Student: What surface does this nanobody cover on its target, the anti-sigma F factor antagonist from Eubacteriales?

Target sequence: MKIECKKINRTLLVKLYGEIDHHYTEDIRDKIDREFNKQGCNNIILDFEDVGFMDSSGIGMIIGRYKIAQEKGGKACAFGLKDNAKRIFDMSGLNKLIACFQTKEEAINSI

Starting nanobody: QVQLQESGGGLVQPGGSLRLSCAASGTTFSRSIMGWYRQAPGKERELVASILPNGFTIYAESVEGRFTISRDNVKNTLYLQMNSLKPEDTAMYYCRDLNTESWGQGTQVTVSS

Here is the predicted structure of the unmutated complex.
Amino acid sequence: MKIECKKINRTLLVKLYGEIDHHYTEDIRDKIDREFNKQGCNNIILDFEDVGFMDSSGIGMIIGRYKIAQEKGGKACAFGLKDNAKRIFDMSGLNKLIACFQTKEEAINSI
Amino acid sequence: QVQLQESGGGLVQPGGSLRLSCAASGTTFSRSIMGWYRQAPGKERELVASILPNGFTIYAESVEGRFTISRDNVKNTLYLQMNSLKPEDTAMYYCRDLNTESWGQGTQVTVSS
């Protein structure tokens, strides 16, 4: 389980790798939040292109990051969801709160 | 094996209220995303509301402001309080554990004028 963060203007781009489950979500959450604050961002983009599996703890992590961006007056979106991750994202209704795009370029242009 | 048992359906007049319950067993209920779905005759099942383990809720537009999803993690029970019921709310209502993708048997809600 691995994440990478990159700042693009006031947007934190977070790339997630592997499987997102309850074993790692607290550490992932804390790292993202530190980078978001440290870099002075107000928007967040979550890159799921290399995520093969996500459970309900991953949904909670996404919602938490959405709320943090919203508190700063910014936006949160995602891209690259596929297979299981897309399924749970949609089944939970999270797609009603957080825009999901197929490509990085679409996600960046939406902000 | 996950088992979900809905109850609380029935016949009500327009404007009335019902409270649905779903008793869960064989699952880690407190860690699951739970949802209520409904299926009207001739239509596909649709999400009504979902609730995360931490209590965060998501509603379909058609029911927002009228329905309230809640959960009791001690009793392993999911609830749907339905207020201001309309004939369009007539459907079979299903409890779903979104983590296991398990369904209950359903409980019928009929709103007749």

Tutor: A mostly helical patch, including target residues Ser56, Ile59, Ile63 and Lys67 and the stretch from Arg87 to Leu97. Numbering is sequential along each chain, without an antibody scheme. Every structure and effect here comes from a prediction, not a measurement.

Student: What does Ile33 to Val do in the binder's CDR1?

Tutor: It scores above the start and becomes the parent sequence. Ile33 rests against target Ser56, whereas the shorter Val meets Ile88, plausibly a better nonpolar partner. Binder Leu47 and Pro53 gain contacts with target Ser92 and Ser56, and binder Arg96 no longer sits close to the like charge of target Arg87.

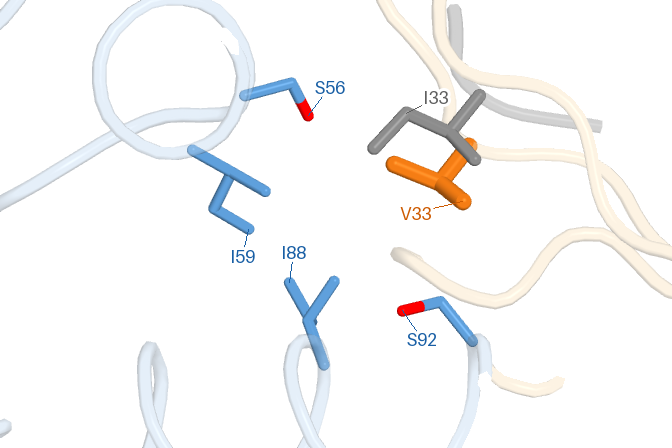
Ile33 to Val, with the old side chain gray, the new one orange, and target Ser56, Ile59, Ile88 and Ser92 blue. Each close-up shows one of several predicted models, with close polar atoms joined by dashes; a bond that most other predictions lack is treated as absent in the text.

Student: And Leu98 to Phe, in CDR3?

Tutor: That is computed to be strongly unfavorable. Leu98 lies against target Met91 and Ser92, and its backbone hydrogen bonds to Arg87. With Phe, the binder cannot be placed reliably, so there are no new contacts to interpret. The ring may be too bulky.

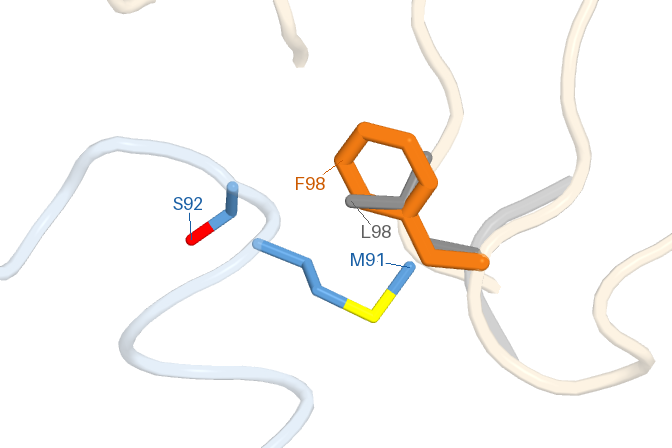
Leu98 to Phe, with target Met91 and Ser92.

Student: What about Glu101 to Gln, also in CDR3?

Tutor: It scores level with the parent, which stays. Gln still touches target Arg87 but, being neutral, loses the salt bridge. Binder Arg96 gains target Met91, while binder Leu52 loses Ile63. The charge pair appears dispensable.

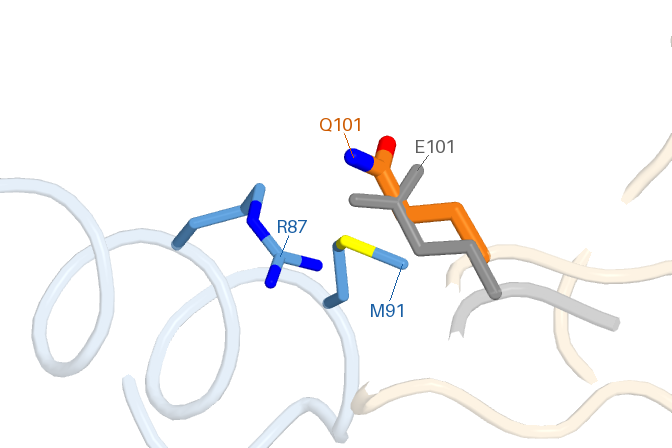
Glu101 to Gln, with target Arg87 and Met91.

Student: How does Leu98 to Ile fare?

Tutor: About the same as the parent, so Leu remains. Ile keeps the backbone bond to target Arg87 and the contacts with Met91 and Ser92, and adds Ile88, while binder Leu47 loses Ser92. An aliphatic side chain of equal size seems to fit.

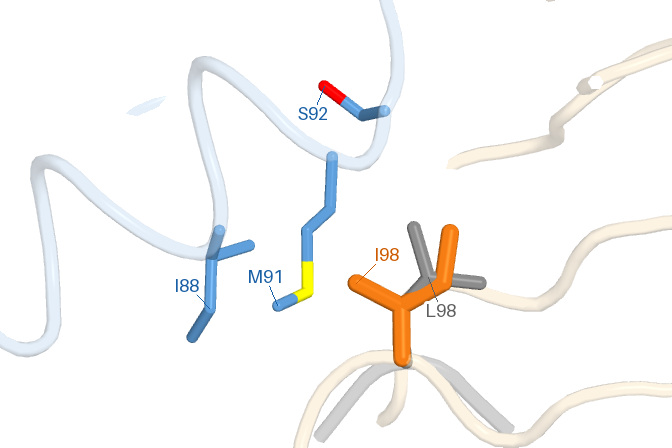
Leu98 to Ile, with target Ile88, Met91 and Ser92.

Student: And Leu98 to Trp?

Tutor: This variant scores far below the parent. Leucine's fit against target Met91 and Ser92 gives way to an uncertain placement of the binder. With Ile tolerated and both aromatics disfavored, I infer that space here is limited.

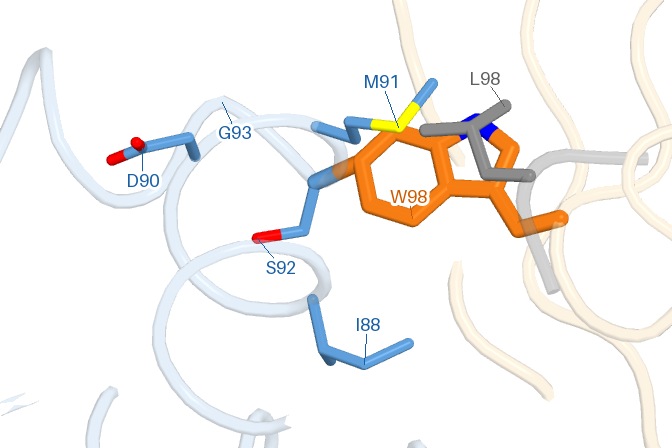
Leu98 to Trp, with target Ile88, Asp90, Met91, Ser92 and Gly93.

Student: What happens with Arg96 to Leu, in CDR3?

Tutor: It is computed to be favorable, and joins Val33 in the parent sequence. Both side chains only graze target Met91, and binder Leu47 loses Ser92, so contacts don't explain the gain. Perhaps an uncharged residue is easier to accommodate beside a surface bearing Met91 and positive Arg87.

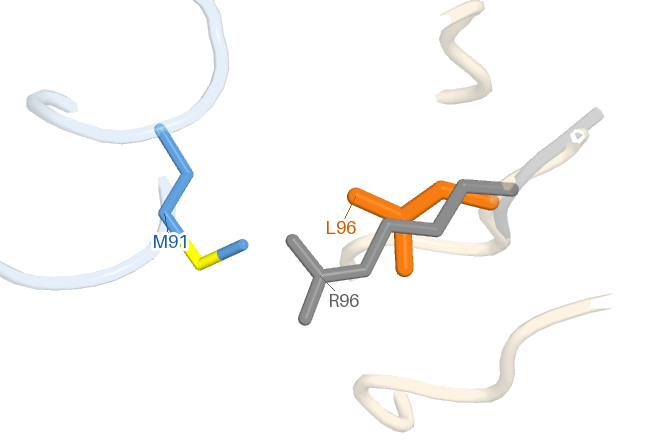
Arg96 to Leu, with target Met91.

Student: Next, Asn99 to Met in the same loop?

Tutor: The score is essentially unchanged, and Asn stays. Its backbone hydrogen bond to target Arg87 is exchanged for contacts between Met and target Asp55, Ser56 and Ile88. The loss and gains may cancel.

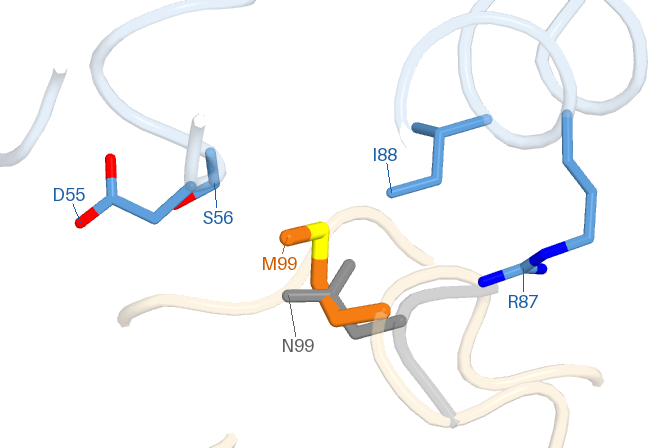
Asn99 to Met, with target Asp55, Ser56, Arg87 and Ile88.

Student: What does Val33 to His do?

Tutor: It scores well below the parent, a large drop. His leaves target Ile88 for Ile59 and Ser92, and binder Leu52 loses its own contact with Ile59. A larger, polar ring probably suits this nonpolar spot poorly and may crowd its neighbor.

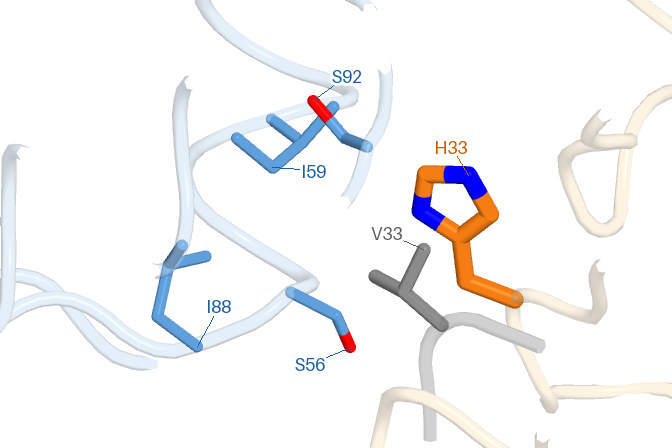
Val33 to His, with target Ser56, Ile59, Ile88 and Ser92.

Student: Suppose Val33 to Ile comes with Phe56 to Ile, in CDR2?

Tutor: The pair is computed to be unfavorable. Ile33 trades target Ile88 for Ser56 and Ile59. Binder Phe56 spans target Ile63, Lys67 and Leu97, but Ile keeps only Ile63. Binder Glu101 gains Met91. Either substitution could contribute to the drop, and this variant cannot separate them.

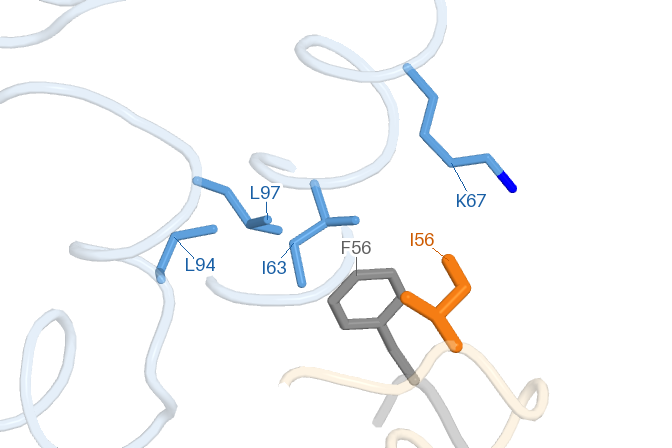
Phe56 to Ile, with target Ile63, Lys67, Leu94 and Leu97.

Student: And Phe56 to Met alone?

Tutor: That scores below the parent. Met also retains only target Ile63, even though binder Ile58 gains Ile63 and Glu101 gains Met91. A flexible chain seems a poor replacement for a broad ring, which can cover both hydrophobic residues and lysine's hydrocarbon stem.

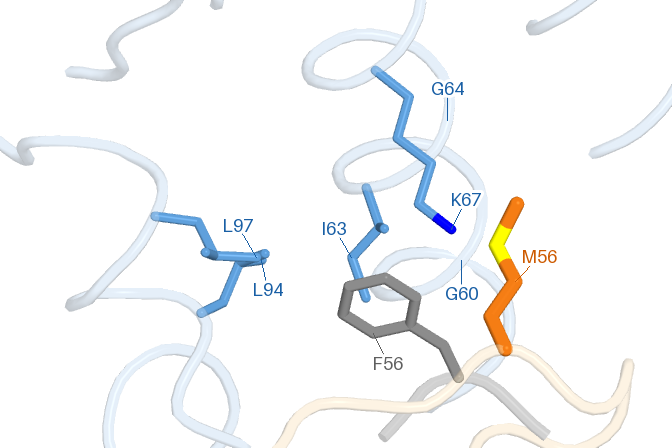
Phe56 to Met, with target Gly60, Ile63, Gly64, Lys67, Leu94 and Leu97.

Student: What about Phe56 to Leu?

Tutor: The computed effect is strongly unfavorable, so Phe stays. Leu holds target Ile63 and Lys67 but misses Leu97, as Ile and Met do. That suggests the ring's reach matters, though the contacts don't explain why Leu fares worse than Met.

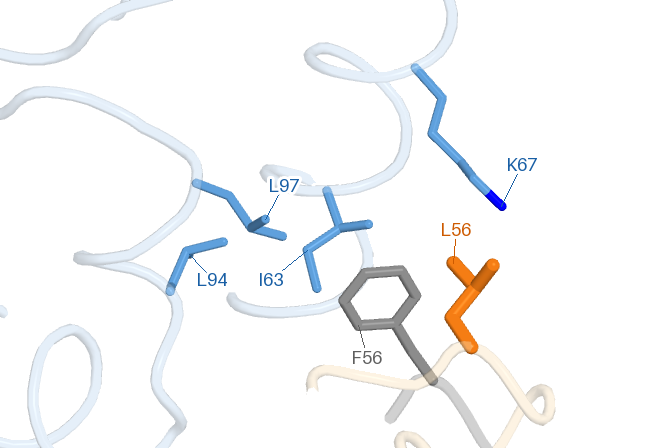
Phe56 to Leu, with target Ile63, Lys67, Leu94 and Leu97.

Student: How does Ile58 to Thr come out, in CDR2?

Tutor: It scores on a par with the parent and is not kept. Ile touches target Gly93 and Leu94. Thr keeps Leu94, loses Gly93 and hydrogen bonds to the backbone of Ser92, while binder Phe56 gains Leu94. The hydroxyl may pay its way by finding a partner.

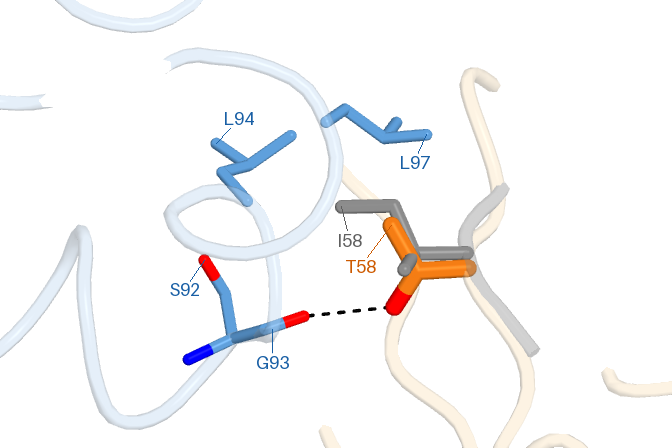
Ile58 to Thr, with target Ser92, Gly93, Leu94 and Leu97.

Student: And Leu52 to Phe in CDR2, together with Leu96 to Ile?

Tutor: This variant scores above the parent, and both substitutions carry forward. Phe52 keeps leucine's contacts with target Ile59 and Ile63 and extends to Ser92 and Leu94. Position 96 still just brushes target Met91, which binder Glu101 now contacts. The ring's wider hydrophobic coverage is a plausible cause, but neither substitution is tested alone.

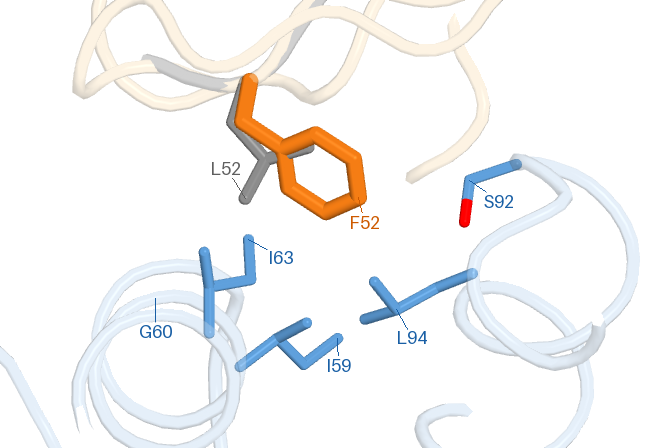
Leu52 to Phe, with target Ile59, Gly60, Ile63, Ser92 and Leu94.

Student: What does Phe56 to Leu do in this parent?

Tutor: It is computed to be unfavorable again, though less severely. Leu keeps target Ile63 but loses Lys67 and Leu97, and binder Arg31 loses target His22. The ring at 52 apparently cannot stand in for the one at 56.

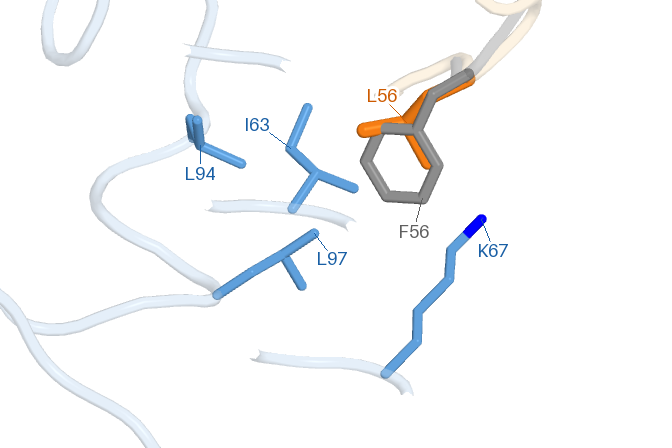
Phe56 to Leu, with target Ile63, Lys67, Leu94 and Leu97.

Student: What about Thr100 to Ala, in CDR3?

Tutor: The score hardly moves, and Thr remains. It only skims target Arg87, and Ala has no consistent target contact, so there is probably little to lose. Binder Glu101 also lets go of Met91 without evident cost.

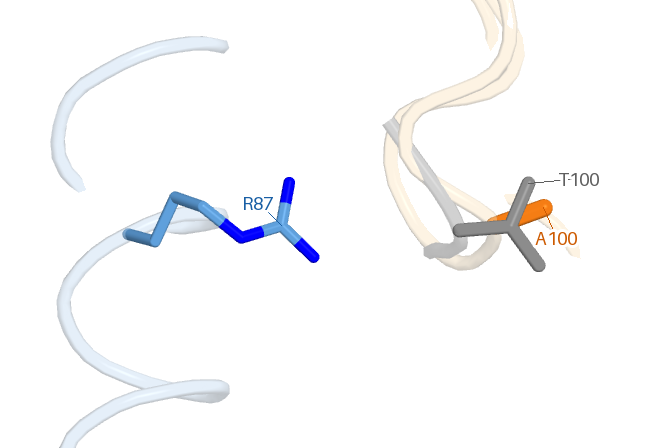
Thr100 to Ala, with target Arg87.

Student: And Asn54 to Asp in CDR2, with Glu101 to Gly?

Tutor: Together they are computed to be neutral, and the parent stands. Asn54's faint contact with target Gly60 disappears with Asp. Gly101 gives up the salt bridge to target Arg87 and the contact with Met91, while binder Tyr37 gains side-chain contact with Met91. The effects could offset each other, but the result agrees with Gln101 in suggesting the salt bridge is optional.

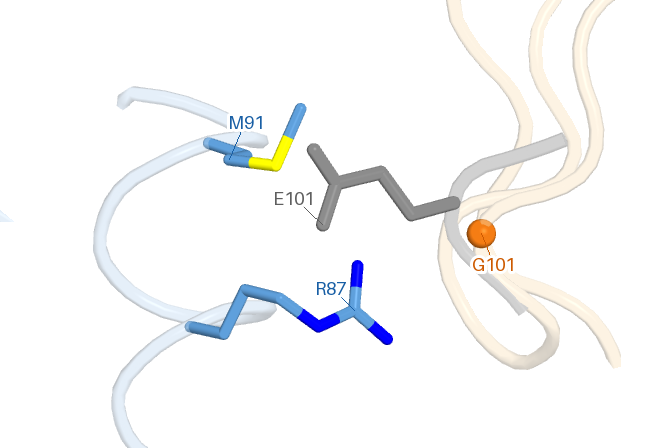
Glu101 to Gly, with target Arg87 and Met91.

Student: Which design comes out best overall?

Tutor: The one carrying Ile33 to Val, Leu52 to Phe and Arg96 to Ile. It scores far above the start, and its interface is predicted with confidence.

Final nanobody: QVQLQESGGGLVQPGGSLRLSCAASGTTFSRSVMGWYRQAPGKERELVASIFPNGFTIYAESVEGRFTISRDNVKNTLYLQMNSLKPEDTAMYYCIDLNTESWGQGTQVTVSS

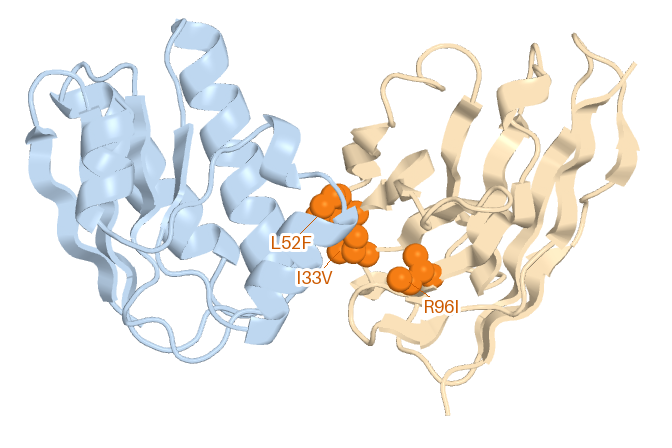
The final complex, with the target pale blue, the binder pale orange and the side chains that differ from the start as orange spheres.

Student: So what does this target want from a binder?

Tutor: The predictions favor hydrophobic side chains sized to each site. That means a small Val at binder position 33 against target Ile88, Phe at 56 across Ile63, Lys67 and Leu97, and Leu or Ile at 98 against Met91 and Ser92. Phe at 52, covering target Ile59, Ile63 and Leu94, is favored in combination with Ile96, and Leu is preferred to Arg at 96.

In the final model, binder Tyr37 and Ser50 hydrogen bond to the backbone of target Met91 and Ser92, though neither is varied. Position 58 accepts Ile or Thr, and 99 to 101 tolerate the substitutions tried. The changes to avoid, by these predictions, are His at 33, large aromatics at 98, and trading the ring at 56 for an aliphatic chain.